Q: The target is a bacterial secondary thiamine-phosphate synthase enzyme: MKILAVETRDKDQVIDITDTIEQHLRNVQQENGLCTIFVPHTTCAVAAMDLDPGTDLDFLDALRRLLPPIRYRHPHDPAHAPDHILATLIGPSLVVPYARSRLLLGTWQRVVLVELDGPRRRTLHLTCSS

The starting nanobody, numbered sequentially rather than by an antibody scheme, is: EVQLLESGGGLVQAGDSLRLSCAASGRTSSINYMGWFRQAPGKEREFVAAISWSGGSTYYADSVKGRFTISRDNAKNTVYLQMNSLKPEDTAIYYCAALPLIDVEGGDNIGYVAYWGQGTQVTVSS

Predicted complex (target, then binder):
């Protein structure tokens, strides 16, 4: 298992981690398998998405408009309830098959970390299995 | 794309100090760390120091710890490497680097570099 870290820069941020994962795969003895990406956090998420220029900003804007402006019951800080809900909806993990040290992604897919309560120090767990 | 422009290299004597600068421009939103690597003649490029973009966390190779200090100026998107007590062994081309993530378990971070500068020569004579 590999542990990577990032200090995110903004409240909302999309970080392309595709090349970082593939660089790690070059150091993994197993040439083919499944790469599991997990973030042990409640306010950030991982996904495979299109990153044409501006798409990351559109994605964040859409997310922030997705939830209704209602009274949330989150006991620590109700203003942060949308952050947790959005992270849950996207998900804390992604599994991508790989071969020859490359993720088997579609032409337009990038693997991203989605920050929803930054700036913060975030960790990613990378696990490869056959 | 991100462009990194180094400056401040030169020829100095052992024991002297030198300060390197690296200015970042372009699409920096995906860059969460900046740092320095160096390559001596006939050797592989090696990690020197890194600093987080937002928080001021710093990381140093053991060979430079206590002698080099990395710092940054967010208003100018600029990172500095203050190199004190220079030794002939510090002679190398120094490259600015931008990284989205780092290996927190002490692994080699060279492979995680997304953007490289052109390099600046530092020569330390005895």
């Amino acid at each position: 298992m590999k542990i990577l870290a990032v200090e995110t820069r903004d409240k909302d941020q999309v970080i392309d981690i595709t090349d970082t994962i593939e660089q790690h795969l070059r150091n993994v003895q197993q040439e083919n398998g499944l790469c599991t990406i997990f973030v042990p956090h409640t306010t950030c998420a991982v996904a495979a998405m299109d990153l044409d220029p501006g798409t990351d900003l559109d994605f964040l804007d859409a997310l922030r408009r997705l939830l209704p402006p209602i009274r949330y019951r989150h006991p620590h800080d109700p203003a942060h309830a949308p952050d947790h809900i959005l992270a849950t909806l996207i998900g804390p993990s992604l599994v991508v098959p790989y071969a020859r040290s490359r993720l088997l992604l579609g032409t337009w897919q990038r693997v991203v970390l989605v920050e929803l309560d930054g700036p913060r120090r975030r960790t990613l767990h990378l696990t490869c299995s056959s | 794309e991100v462009q990194l422009l180094e400056s401040g290299g030169g020829l100095v004597q052992a024991g002297d100090s030198l300060r390197l600068s690296c200015a970042a421009s372009g699409r920096t939103s995906s860059i969460n760390y900046m740092g320095w690597f160096r390559q001596a003649p006939g050797k592989e490029r090696e990690f020197v120091a890194a600093i987080s973009w937002s928080g001021g966390s710093t990381y140093y190779a053991d060979s430079v710890k206590g002698r080099f200090t990395i710092s940054r100026d967010n208003a100018k998107n600029t990172v500095y490497l203050q190199m004190n007590s220079l030794k002939p062994e510090d002679t190398a081309i120094y490259y600015c680097a931008a990284l989205p993530l780092i290996d927190v378990e002490g692994g080699d971070n060279i492979g995680y570099v997304a953007y490289w500068g052109q390099g600046t020569q530092v020569t330390v004579s005895s």

A: All structures and binding effects discussed here are computed, not measured.

Q: How would you classify the binder mutation G55F: stronger binder, weaker binder, or no change?

A: A far stronger binder, by prediction. G55 in CDR2 only grazes target E7, whereas phenylalanine lies against target E7, P119, R120 and R121, probably covering surface that glycine leaves bare. Elsewhere, binder R27 trades contact with target P53 for a salt bridge to target D56, and binder L101 loses target A5 and L124. This variant becomes the parent, the design the next step builds on.

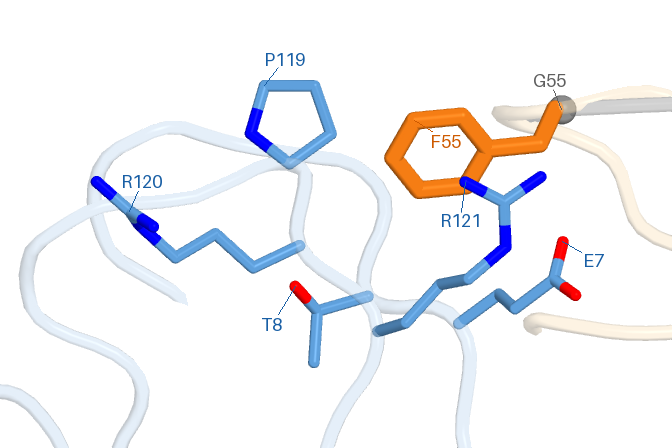
G55F with target E7, T8, P119, R120 and R121, showing the old side chain in gray, the new in orange and target residues in blue. Dashes in these pictures mark polar contacts in a single prediction; the description keeps to bonds found in a majority of the models.

Q: Should S29Q bind the target worse than the parent?

A: No, it should bind about the same. This CDR1 residue hydrogen bonds to target Q13 through its backbone, and glutamine keeps that bond without adding anything. The parent stays.

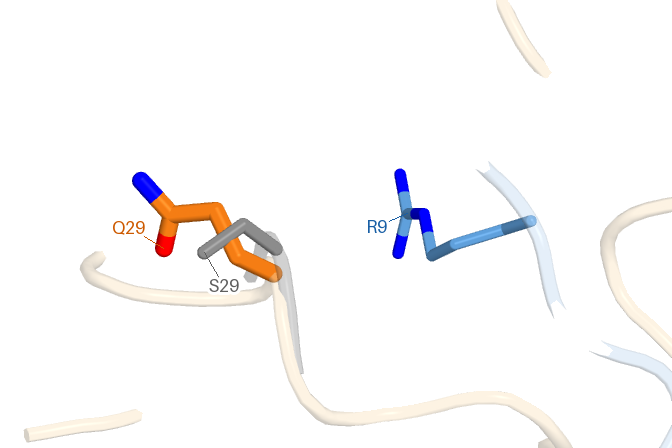
S29Q with target R9.

Q: Is V104E predicted to bind more strongly?

A: Yes, it is predicted to be stronger. Like valine, glutamate at this CDR3 position rests against target A5, but it also forms a salt bridge with target R121. That pairing seems to outweigh both the nearby negative charge of target E7 and binder F55's lost contact with R121. V104E is carried forward.

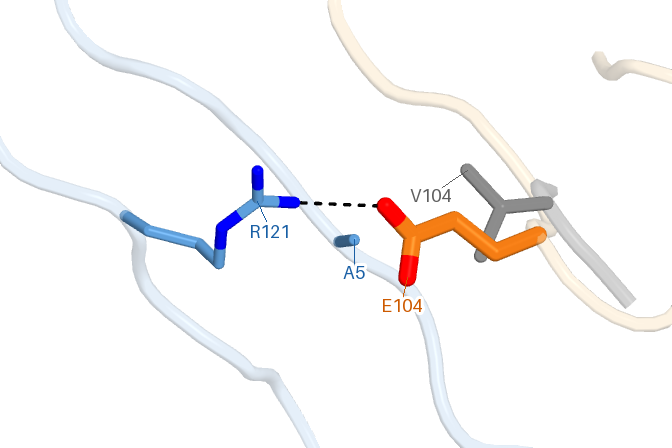
V104E with target A5 and R121.

Q: So if I introduce I31R, does binding go down?

A: Yes, predicted binding drops. The backbone at this CDR1 position still hydrogen bonds to target R9, but the new positive charge sits close to that arginine and probably repels it. Binder T28's backbone bond to R9 gives way to simple contact, and binder S54 loses its bond to the backbone of target E7. I31 stays.

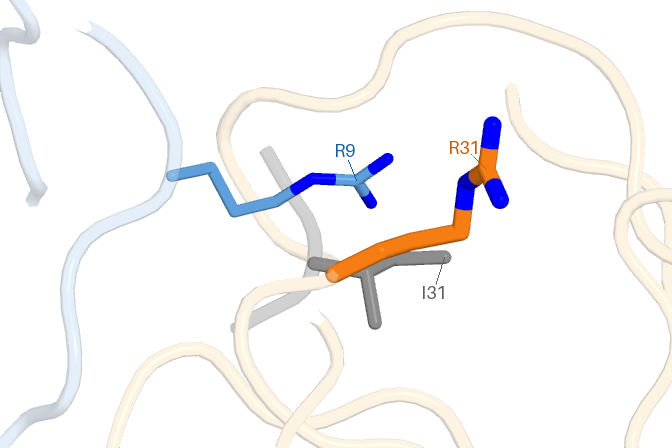
I31R with target R9.

Q: If S54H were made, would you call the result a stronger or weaker binder?

A: Weaker, as modelled. The CDR2 serine hydrogen bonds to the backbone of target E7 and T8. Histidine gives up those bonds to lean on target R9 and P119, while binder Y59 gains a bond to E7. A small hydroxyl apparently suits this stretch of backbone better than a ring, and S54 is retained.

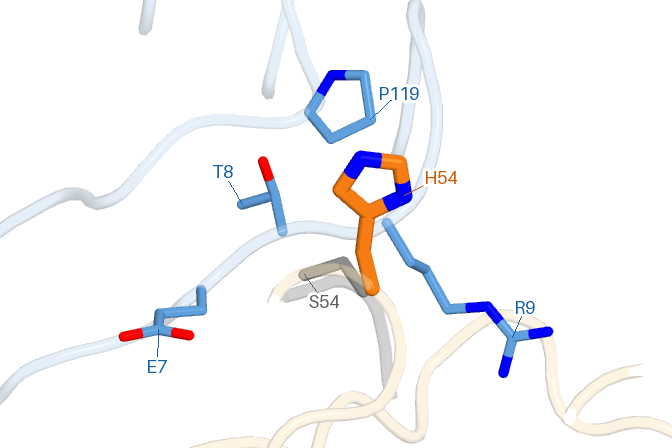
S54H with target E7, T8, R9 and P119.

Q: Which bin does L101M go in: stronger, weaker or unchanged?

A: Weaker, in the prediction. L101 in CDR3 sits on a hydrophobic patch made of target L4, V6 and I17. Methionine keeps these and also reaches target T20 and L124, though binder Y33 stops resting against target E7. The contacts do not readily explain the decline; methionine's greater flexibility may be a cost. The parent keeps leucine.

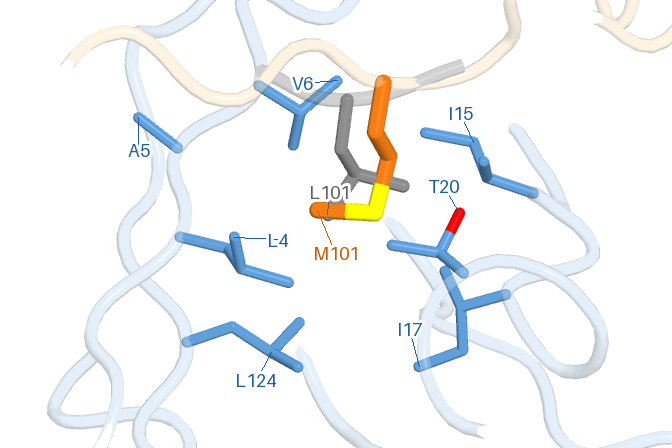
L101M with target L4, A5, V6, I15, I17, T20 and L124.

Q: In deciding what to keep, should we expect Y112A to bind worse than the parent?

A: No, expect about the same. Y112 in CDR3 lies along target helix residues D19, T20 and Q23, hydrogen bonding to D19 and, through its backbone, to Q23. Alanine loses the D19 bond but still touches D19 and T20, and its backbone bonds to T20 and Q23. The ring thus seems dispensable, but with no clear gain the parent is unchanged.

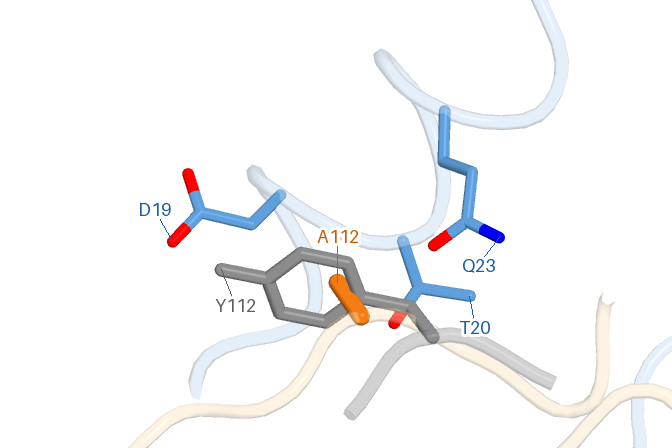
Y112A with target D19, T20 and Q23.

Q: Does the prediction have S52Q binding more strongly?

A: No, it is predicted to bind far more weakly. S52 in CDR2 sits against target E7 and hydrogen bonds to it. The glutamine variant cannot be placed reliably on the target, so its contacts are unknown. There may simply be no room for a longer side chain. S52 stays.

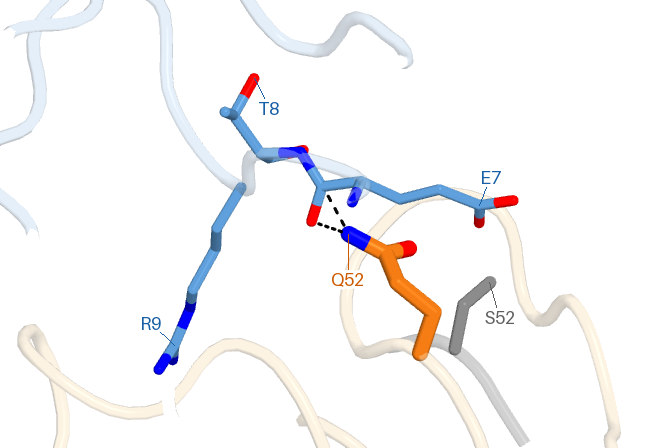
S52Q with target E7, T8 and R9.

Q: If I put in W53Y, does binding fall?

A: No, computed binding holds steady. Either aromatic ring at this CDR2 position lies against target R9, suggesting that both offer the arginine a suitable flat face. Binder S30 gains contact with target I15 and a bond to the backbone of target D16, without evident benefit. The parent keeps tryptophan.

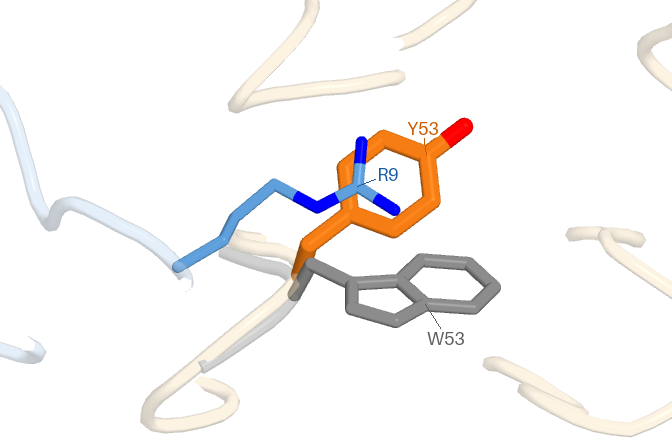
W53Y with target R9.

Q: Would you call F55L a stronger or a weaker binder?

A: Weaker, by computation. Leucine in this CDR2 position still meets target E7 and R120 but misses P119, which the broader ring reaches. Binder S29, L101 and D103 also lose contacts with target Q13, V6 and L4, respectively, while binder S54 and Y112 pick up target R9 and K2. Hydrophobicity alone seems insufficient here, and F55 remains.

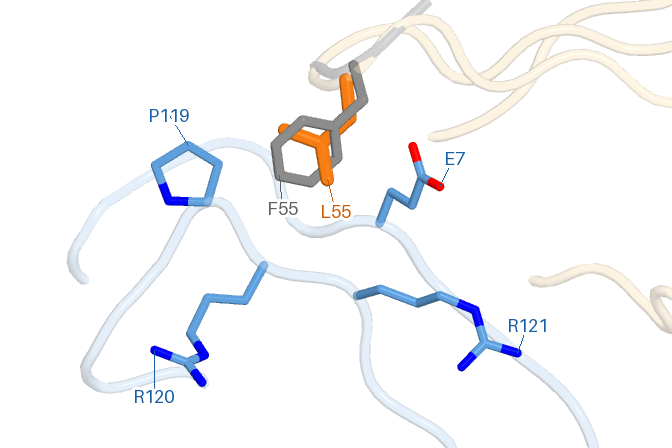
F55L with target E7, P119, R120 and R121.

Q: Where does Y33R belong: stronger, weaker or no change?

A: Far weaker, the prediction says. Y33 in CDR1 lies over target V6 and E7 and hydrogen bonds to the E7 backbone. Arginine yields no trustworthy bound arrangement to inspect. Presumably a flexible, charged chain cannot replace a ring that both covers the strand and positions a hydroxyl. The mutation is dropped.

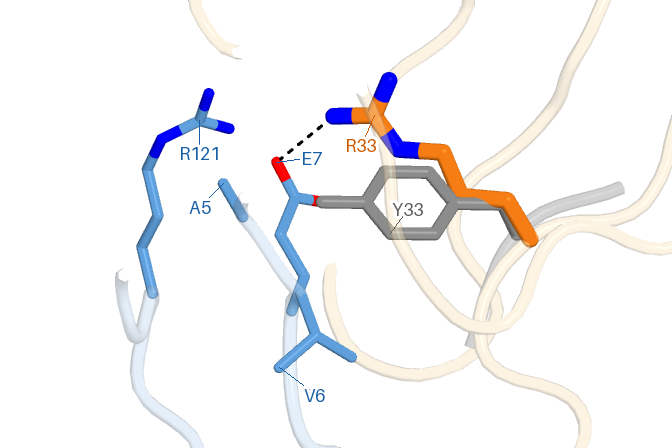
Y33R with target A5, V6, E7 and R121.

Q: Should the S52Y variant bind worse than the parent?

A: Yes, it is expected to bind far worse. The parent's CDR2 serine makes a close hydrogen bond with target E7, and with tyrosine, as with glutamine, no dependable complex emerges. Both replacements can form hydrogen bonds, so their size is the likelier problem. Serine is kept.

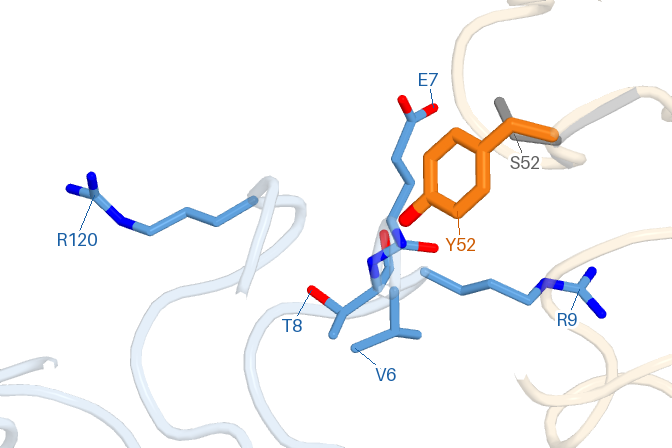
S52Y, overlaid on the parent's pose, with target V6, E7, T8, R9 and R120.

Q: Is S29D predicted to bind more tightly?

A: No, it is predicted to be weaker. The CDR1 backbone bond to target Q13 persists, so the contacts offer no explanation. Since neutral glutamine is tolerated here, aspartate's charge could be responsible, but that is a guess. S29 stays.

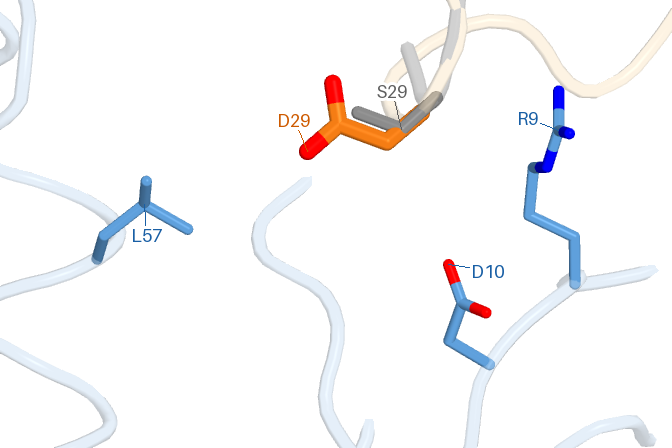
S29D with target R9, D10 and L57.

Q: And with Y112L, does binding go down?

A: Yes, modelled binding declines. Leucine keeps this part of CDR3 against target T20 and Q23 but loses all contact with D19, along with the backbone bond to Q23. Alanine keeps that bond and still touches D19, so leucine's branched shape may sit less well against the helix. The parent is unchanged.

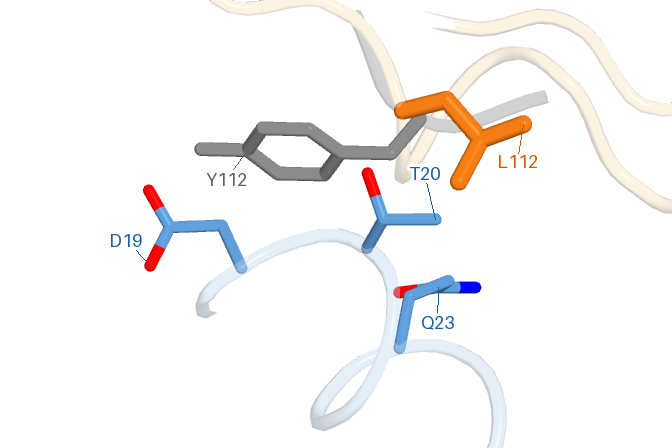
Y112L with target D19, T20 and Q23.

Q: If the next step is N32F, is the result stronger or weaker?

A: Stronger, as predicted. N32 in CDR1 touches target V6 and R9 and hydrogen bonds to Q13. Phenylalanine forfeits that bond but spreads across target V6, T8, R9, Q13 and I15, and the wider nonpolar contact probably more than repays the loss. Binder S29's backbone bond moves from target Q13 to R9, while binder L101 and D103 lose touch with target V6 and L4, respectively. N32F joins the parent.

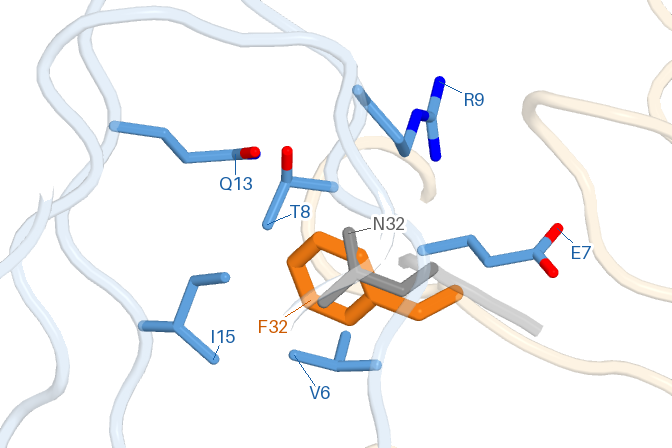
N32F with target V6, E7, T8, R9, Q13 and I15.

Q: How does P100A sort: stronger, weaker or no change?

A: No change is predicted. Proline and alanine alike only skim target V6 and T20 from this CDR3 position. Neighbors adjust, with binder I102 settling against target A5 and binder E104 shifting from A5 to target I3, but the changes appear to balance out. P100 is retained.

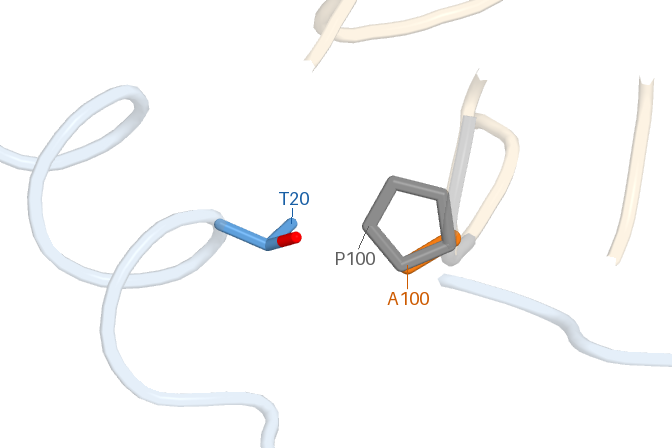
P100A with target T20.

Q: Would you expect A114L to bind worse than the parent?

A: Yes, it is expected to be worse. A114 in CDR3 has no lasting contact with the target, and leucine only brushes target D19 and Q23. Binder Y112 leaves D19 and picks up target L4 and H24, while binder S54 loses its bond to the target E7 backbone. The added bulk may disturb other contacts while contributing little itself. Alanine stays.

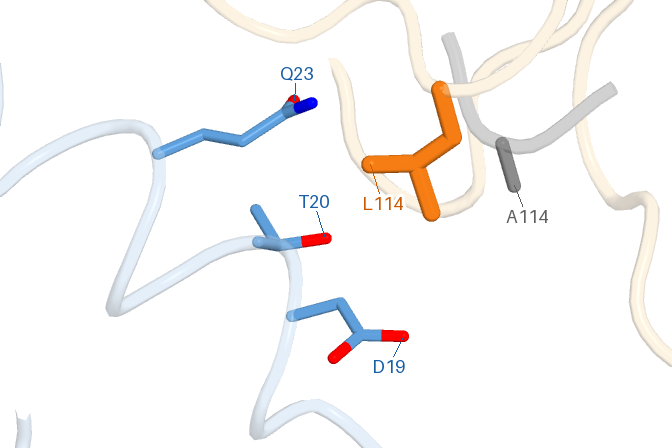
A114L with target D19, T20 and Q23.

Q: Is Y112D predicted to strengthen binding?

A: No, predicted binding is far weaker. The parent's CDR3 tyrosine rests on target D19, T20 and Q23, whereas aspartate keeps only Q23, and contacts shift in all the binder's CDRs. Given alanine's result in an earlier parent, losing the ring is unlikely to be the cause. Repulsion from target D19 is more plausible. The mutation is not kept.

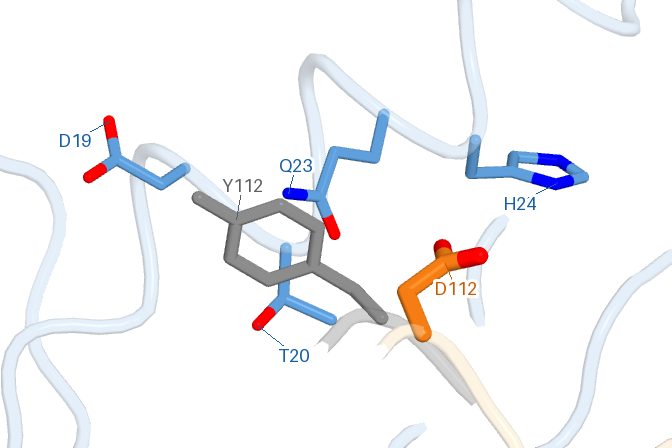
Y112D with target D19, T20, Q23 and H24.

Q: Which design comes out best overall?

A: The one carrying G55F, V104E and N32F, which is predicted to bind far better than the starting nanobody and has a confidently modelled interface.

Its sequence is: EVQLLESGGGLVQAGDSLRLSCAASGRTSSIFYMGWFRQAPGKEREFVAAISWSFGSTYYADSVKGRFTISRDNAKNTVYLQMNSLKPEDTAIYYCAALPLIDEEGGDNIGYVAYWGQGTQVTVSS

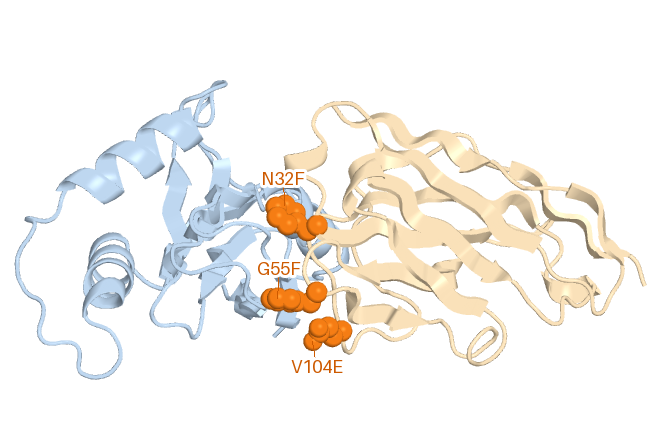
The final complex, with the target in pale blue, the binder in pale orange and the side chains changed by N32F, G55F and V104E as orange spheres.

Q: What does this target want from a binder?

A: The predictions favor a binder that follows the target from K2 to R9, pairing backbone hydrogen bonds with broad side-chain contact. Binder T28, S29 and I31 hold target R9 through their backbones, and binder I102 pairs with the backbone of target A5.

Aromatic rings are favored around that stretch: binder F32 over target V6, Q13 and I15, binder Y33 on target V6 and E7, and binder F55 against target E7, P119 and R120. Tryptophan or tyrosine serves at binder position 53. Small serines are preferred at binder positions 52 and 54, bonding to target E7 and the adjoining backbone.

In CDR3, the predictions favor leucine at 101 on the hydrophobic patch around target L4 and I17, and glutamate at 104 opposite target R121, alongside binder D103's salt bridge to target K2. Binder position 112 accepts tyrosine or alanine against the helix.

The binder changes most strongly disfavored are larger side chains at 52, arginine at 33 and aspartate at 112. The predictions also advise against arginine at 31, aspartate at 29, histidine at 54, methionine at 101 and leucine at 55, 112 or 114.